The binder covers a mostly helical surface of an archaeal PH domain-containing protein, where aromatic and aliphatic side chains lie among charged ones.

Target: MSLEDELTEEIKKWATKLDDALSTAKARKDRGDKMLLNIRAYRKDSGHFLECGDLIRSFECLIWAWALLEVGKELGYLEA

Starting 76-residue minibinder: MKKAIKEFKEYVKKHPGATLFILLNDDDFVFLRDGKGIEAKALEMSDDEYELLFKAIKKGKKKSSKEIQEAILENN

The two are predicted to dock like this:
């Protein structure tokens, strides 16, 4: 499997995990609303970069979205 | 970790649309040259919140394969 194929599969795996978590995510307070909007923006950007063939930026967007989700849950602004 | 947070906050001040960068080792990171999202923008965070964020980013990158991480480094 080529490196591009491996990165594409990693992107799909992380996108699926993120989509599953976001399907049940609930925001608390205004800050939670802002965090969730930000997470969804990163998720959308990942799709745009993937369509453009920019696999590195696509993957980075998913990592950032997931990290923001974890922070939101840790601080009590998000439930998932 | 504190160095990376300081550098990121300074970078975002100078580049308001810049929200993406590679965080590699404990306190090292490499900015993507055009490290900005399309719709995503940096969320204002405290230093404690940034610590949690960068730890989560590093944890996520450690879960990716070593070959993928090396390819990311070589293209930036």
């Amino acid at each position: 499997m080529s490196l591009e194929d491996e990165l594409t599969e990693e992107i799909k795996k992380w996108a699926t995990k993120l989509d599953d978590a976001l399907s049940t995510a609930k925001a608390r307070k205004d800050r939670g609303d802002k965090m969730l909007l930000n997470i969804r923006a990163y998720r959308k950007d990942s799709g745009h970069f993937l369509e453009c063939g920019d696999l590195i930026r696509s993957f980075e967007c998913l990592i950032w979205a997931w990290a923001l989700l974890e922070v939101g849950k840790e601080l009590g602004y998000l439930e998932a | 970790m504190k160095k990376a947070i300081k550098e990121f906050k300074e970078y975002v001040k100078k580049h308001p649309g810049a929200t993406l960068f590679i965080l590699l080792n404990d306190d090292d990171f490499v900015f993507l040259r055009d490290g900005k999202g399309i719709e995503a923008k940096a969320l204002e965070m405290s230093d404690d919140e940034y610590e949690l964020l960068f730890k989560a980013i590093k944890k996520g990158k450690k879960k990716s394969s070593k070959e993928i991480q090396e390819a990311i480094l070589e293209n930036n």

Every structure and every effect on binding here is a computational judgment, not a measurement. Each mutant is built on and compared with the incumbent, the best design so far, and its swaps carry forward only if it takes over.

## Mutant 1

Q: Binder Ile22 grazes target Glu60, and binder Met45 grazes Arg31, Met35 and Leu68. How do I22V and M45L change binding?

A: They sharply erode predicted binding. No reliable pose emerges, and such faint contacts do not explain why.

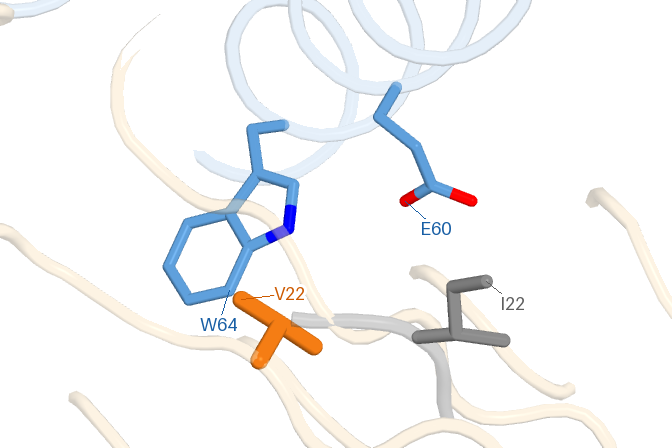
I22V overlaid near target Glu60 and Trp64, with the old side chain gray, the new orange and target residues blue. Only one of the repeated predictions is pictured each time, with dashes for its possible hydrogen bonds; the text counts only contacts that most of the models share.

## Mutant 2

Q: Binder Phe21 rests on target Trp64, and binder Leu43 on Met35. What do F21D and L43K do to affinity?

A: They greatly lower predicted affinity. The binder's placement becomes uncertain, perhaps because charges replace two greasy contacts.

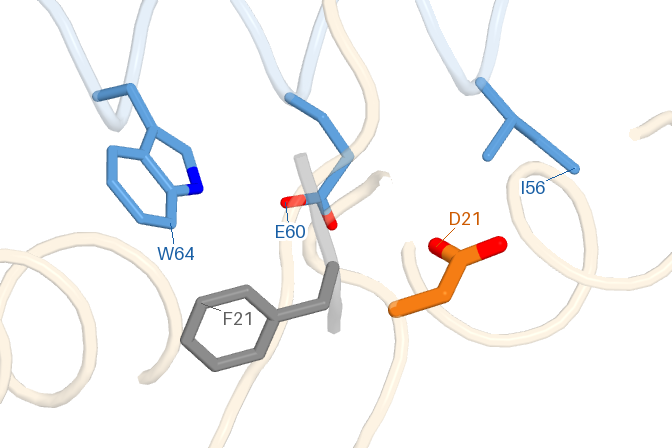
F21D overlaid near target Ile56, Glu60 and Trp64.

## Mutant 3

Q: Binder Leu43 touches target Met35, while binder Glu67 sits near Glu6. Would you expect L43M and E67R to help engagement?

A: Yes, they are predicted to help, and both enter the incumbent. Flexible Met43 spans target Lys34, Met35 and Asn38. Arg67 forms a salt bridge with target Glu6, touches Leu3 and hydrogen-bonds to Met1's backbone. Broader packing and turning repulsion into attraction may both contribute.

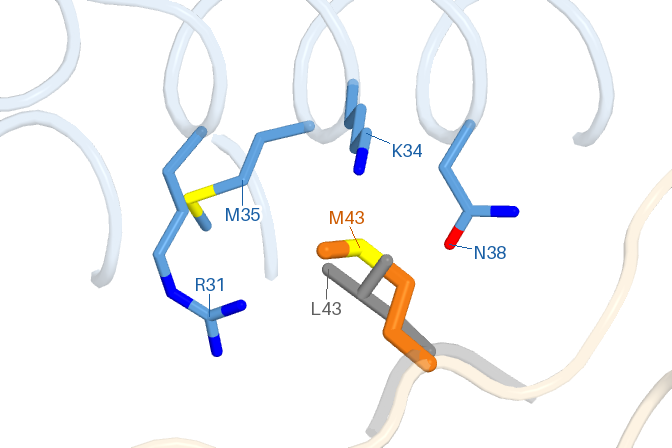
L43M beside target Lys34, Met35 and Asn38.

## Mutant 4

Q: Binder Ala40 touches target Ala41 and Tyr42, its backbone bonding to Asp45. Binder Ile68 nestles against Glu6, Leu7, Glu10 and Phe59. Do A40K and I68L sacrifice binding strength?

A: Yes, predicted strength falls. Lys40 trades the backbone bond for a salt bridge, and Leu68 loses Glu6. Binder Leu20 gains target Arg57, but binder Glu39 releases Lys44 and Asp45, suggesting a disturbed loop.

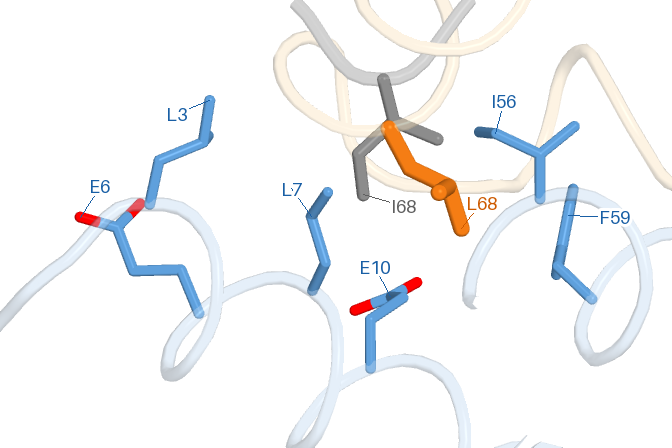
I68L beside target Glu6, Leu7, Glu10 and Phe59.

## Mutant 5

Q: Binder Asp34 has no lasting target contact, and binder Ala71 meets Leu3. Is the effect of D34N and A71G on affinity positive, negative or null?

A: Strongly negative, by prediction. No dependable pose results; glycine may loosen the binder's third helix.

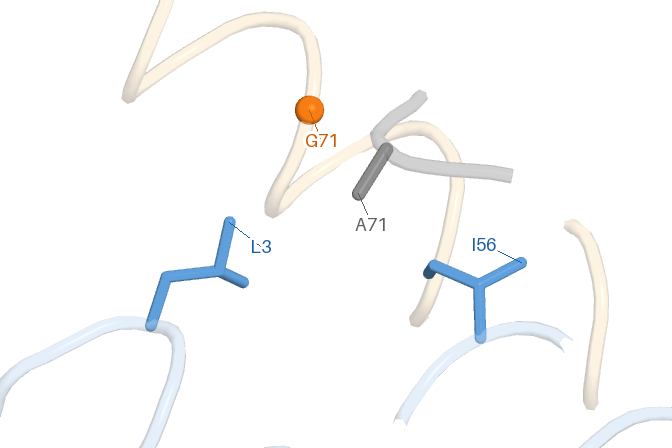
A71G overlaid near target Leu3 and Ile56.

## Mutant 6

Q: Binder Gly37 skims target Asp45 and His48, and binder Ile68 occupies the patch around Leu7 and Phe59. Claim: the G37M, I68K mutant and the incumbent bind about equally. True or false?

A: False; predicted binding is far worse. The pose is unresolved. Lysine may suit that greasy patch poorly despite the nearby glutamates, or methionine may crowd the loop.

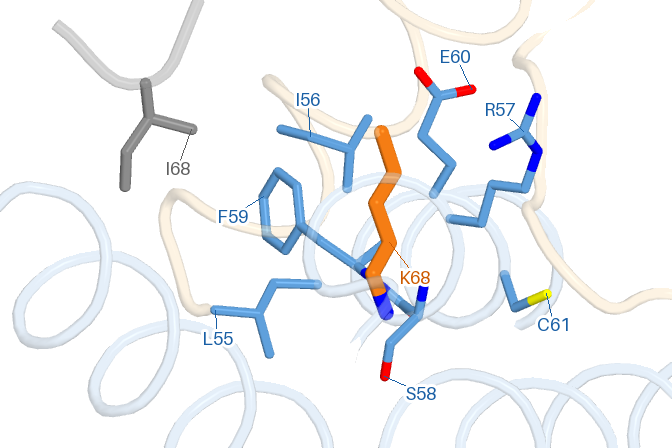
I68K overlaid near target Ile56 and Phe59.

## Mutant 7

Q: Binder Met43 lies along target Lys34, Met35 and Asn38, and binder Ile68 against Leu7 and Phe59. How do M43V and I68H change binding?

A: They severely erode modelled binding, leaving no trustworthy pose. Valine may lack methionine's reach, and histidine may be too polar.

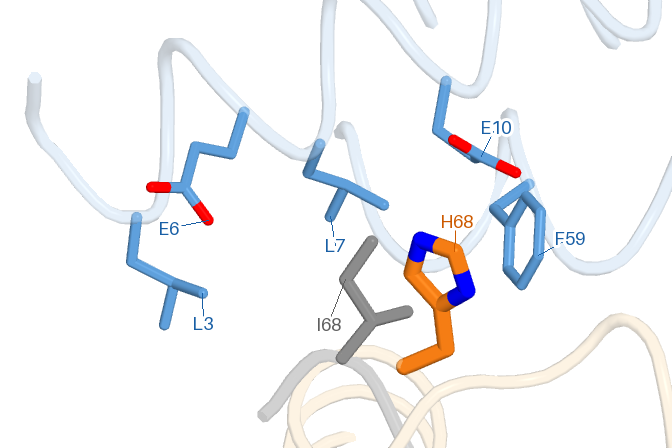
I68H beside target Leu7, Glu10 and Phe59.

## Mutant 8

Q: Binder Glu39 touches target Ala41, pairs with Lys44 and bonds through its backbone to Asp45. Binder Ile68 contacts Glu6, Leu7, Glu10 and Phe59. What do E39P and I68V do to affinity?

A: Computed affinity drops steeply. Pro39 and binder Ala40 lose their contacts, and Val68 loses Glu10, although binder Leu32 and Ile38 gain some. Proline lacks a backbone NH and restricts the chain, plausibly unseating the loop.

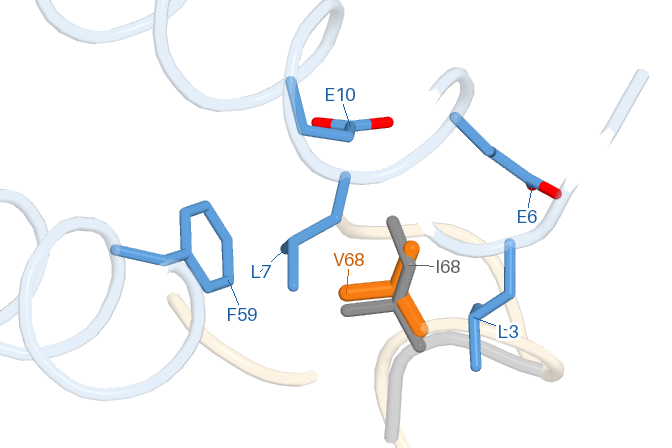
I68V beside target Glu6, Leu7, Glu10 and Phe59.

## Mutant 9

Q: Binder Glu39 holds target Lys44 and Asp45, while binder Ala56 and Ser64 meet Ala67 and Phe59, respectively. Should E39W, A56M and S64T help engagement?

A: No, they are expected to hinder it badly. No clear pose emerges. Losing the salt bridge to Lys44 could matter, but no swap is isolated.

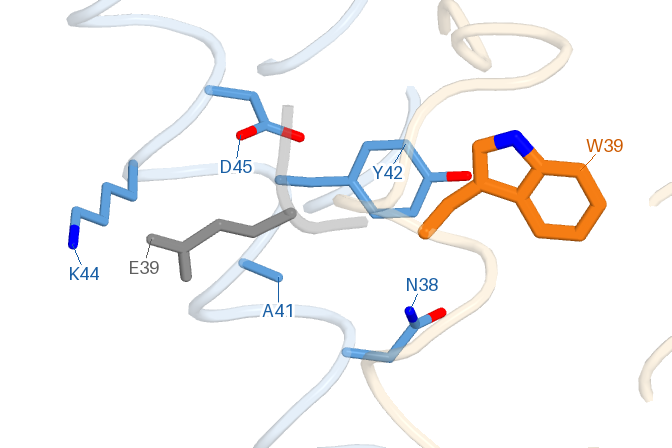
E39W overlaid near target Ala41, Lys44 and Asp45.

## Mutant 10

Q: Binder Gly37 brushes target Asp45 and His48, and binder Met43 covers Lys34, Met35 and Asn38. Do G37A and M43R sacrifice strength?

A: Yes, much predicted strength is lost. Ala37 still brushes Asp45, but Arg43 finds no steady partner, possibly repelled by target Arg31 and Lys34. Binder Glu39 loses its salt bridge, and binder Glu44 its backbone bond to Arg31.

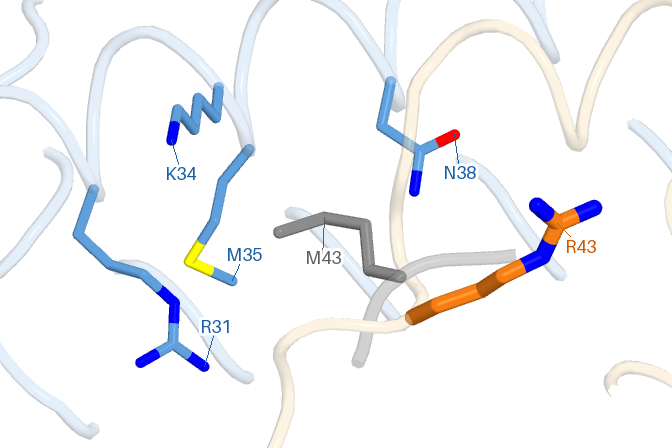
M43R beside target Arg31, Lys34, Met35 and Asn38.

## Mutant 11

Q: Binder Phe8 leans on target Trp64, and binder Ser64 on Phe59. Is the effect of F8M and S64H positive, negative or null?

A: Negative for predicted affinity. Both contacts survive, His64 adds target Trp14, and the binder's second helix gains Glu70 and Glu74. Binder Ile72 loses target Ile56, however, so the third helix may sit less well.

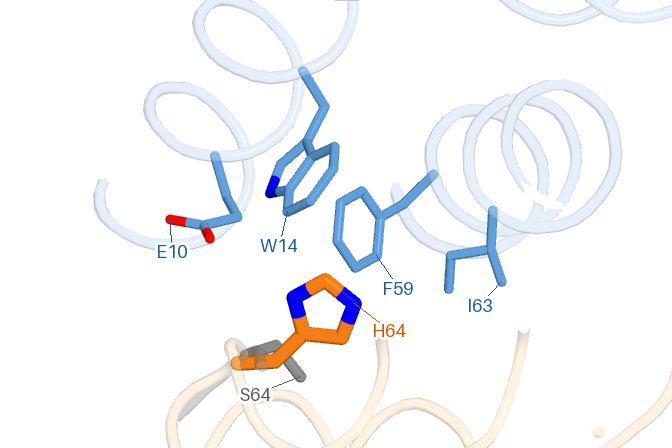
S64H beside target Trp14 and Phe59.

## Mutant 12

Q: Binder Ile22 touches target Glu60, and binder Leu53 sits among Trp64, Ala67, Leu68 and Val71. Claim: the I22K, L53D mutant binds about as well as the incumbent. True or false?

A: False; it is predicted to bind far worse. No convincing pose remains, probably in part because burying aspartate among nonpolar side chains is costly.

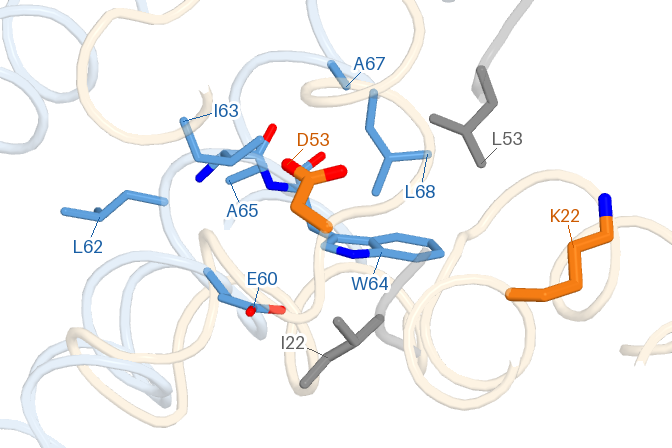
L53D and I22K overlaid near target Glu60, Trp64, Ala67 and Leu68.

## Mutant 13

Q: Binder Gly60 grazes target Trp14 and Ile63, while binder Arg67 engages Met1, Leu3 and Glu6. How do G60P and R67F change binding?

A: They weaken predicted binding greatly, and the pose becomes uncertain. Proline may distort the second helix, and phenylalanine cannot supply arginine's salt bridge.

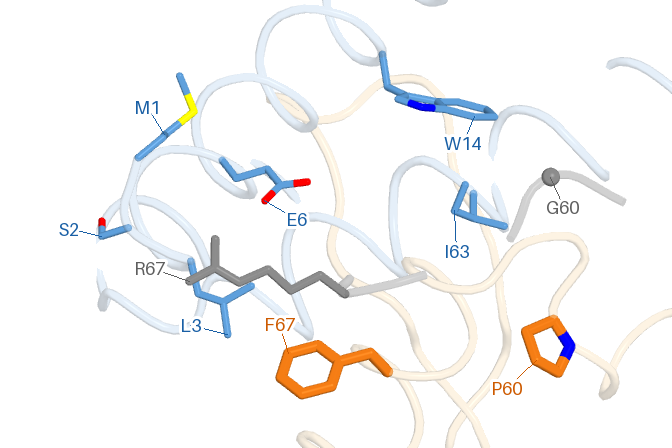
R67F and G60P overlaid near target Leu3, Glu6, Trp14 and Ile63.

## Mutant 14

Q: Binder Leu20 contacts target Trp64, binder Met45 skims Arg31, Met35 and Leu68, and binder Ala56 meets Ala67. What do L20P, M45L and A56H do to affinity?

A: They raise predicted affinity greatly, and all three join the incumbent. His56 keeps target Ala67, reaches Glu70 and hydrogen-bonds to Glu74. Pro20 and Leu45 make only glancing contact, while binder Phe21 and Gly35 gain target Arg57. Histidine's fit with the acidic edge and a repositioned strand could both contribute.

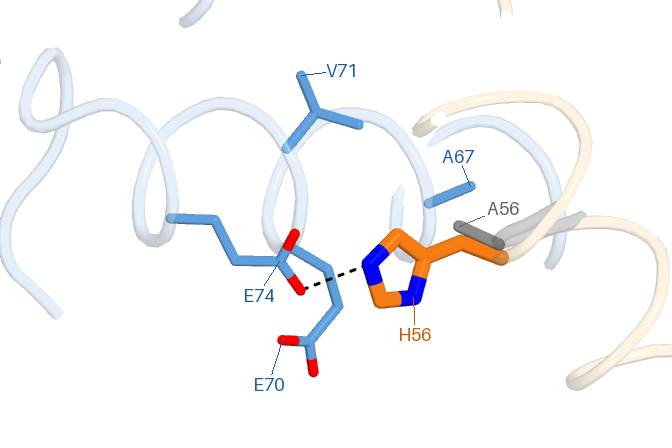
A56H beside target Ala67, Glu70 and Glu74.

## Mutant 15

Q: Binder Met43 covers target Lys34, Met35 and Asn38, binder Ile57 meets Ile63 and Trp64, and binder Ser64 touches Phe59. Would M43G, I57L and S64Y help engagement?

A: No, modelled engagement suffers heavily. Tyr64 adds target Glu10, Trp14 and Ile63, and Leu57 trades Ile63 for Ala67. Gly43 keeps almost no contact, and binder Lys41 loses its bond to Asn38, so a slackened loop may outweigh the gains.

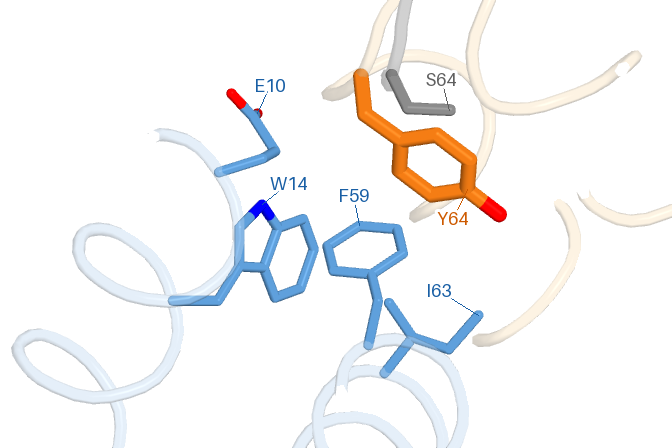
S64Y beside target Glu10, Trp14, Phe59 and Ile63.

## Mutant 16

Q: Binder Phe21 lies against target Arg57, Glu60, Cys61 and Trp64, while binder Gly60 brushes Trp14 and Ile63. Do F21Y and G60V sacrifice strength?

A: Yes, predicted strength falls sharply. Tyr21 loses Arg57 and Trp64. Val60 presses on target Trp14, Ile63 and Trp66, but binder Ser64 leaves Phe59. Added bulk at either position may upset a close fit.

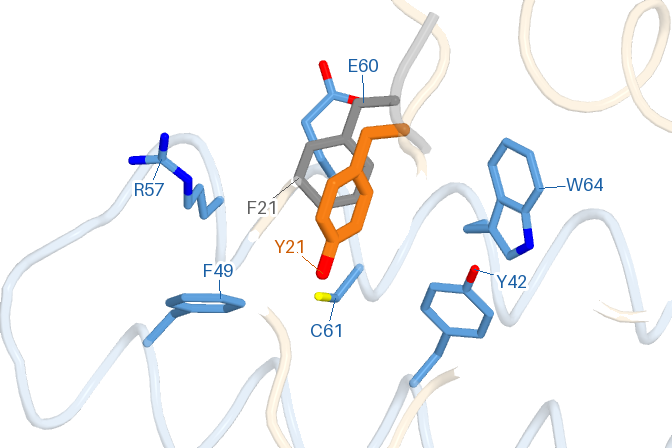
F21Y beside target Arg57, Glu60, Cys61 and Trp64.

## Mutant 17

Q: Binder Ala40 engages target Ala41, Tyr42 and Asp45, binder Ala42 grazes Tyr42, and binder Ala71 meets Leu3. Is the effect of A40L, A42Q and A71I positive, negative or null?

A: Strongly negative for computed affinity. Ile71 keeps Leu3 and Gln42's backbone bonds to target Asn38, but Leu40 only skims Ala41. Binder Lys41 and Met43 lose Asn38, and binder Gly35 loses Arg57. Larger side chains may displace the loop.

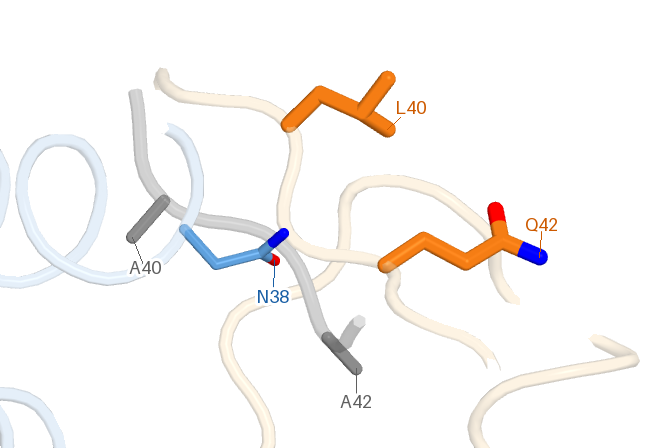
A40L and A42Q near target Asn38, with the old binder overlaid on the new pose.

## What the target favors

The best design carries L20P, L43M, M45L, A56H and E67R, and is predicted to bind far better than the start.

Final sequence: MKKAIKEFKEYVKKHPGATPFILLNDDDFVFLRDGKGIEAKAMELSDDEYELLFKHIKKGKKKSSKRIQEAILENN

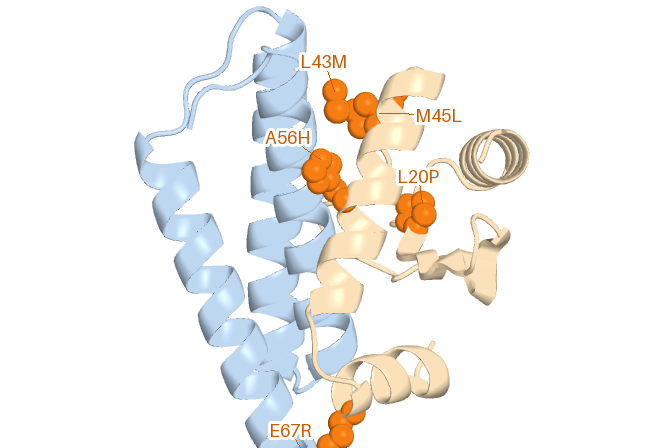
The final complex, with the target pale blue, the binder pale orange and changed side chains as orange spheres.

Because swaps always come in groups, individual preferences are inferences. The predictions favor a nonpolar center, with binder Phe8, Phe21, Ile22, Leu53 and Ile57 around target Trp64, and binder Ile68 and Ile72 on Phe59. At the acidic edges they favor complementary partners: binder Arg67 for target Glu6, and binder His56 for Glu74.

They also favor a closely seated loop, with the backbone of binder Ile38, Glu39 and a small Ala40 bonded to target Asp45, and a long, uncharged Met43 against target Met35.

Mutants fare poorly when they put charge on nonpolar contacts, enlarge binder Gly37, Ala40 or Ser64, or replace binder Glu39, Gly60 or Ile68. Above all, the predictions favor adding contacts while leaving the loop's hydrogen bonds and the main nonpolar contacts in place.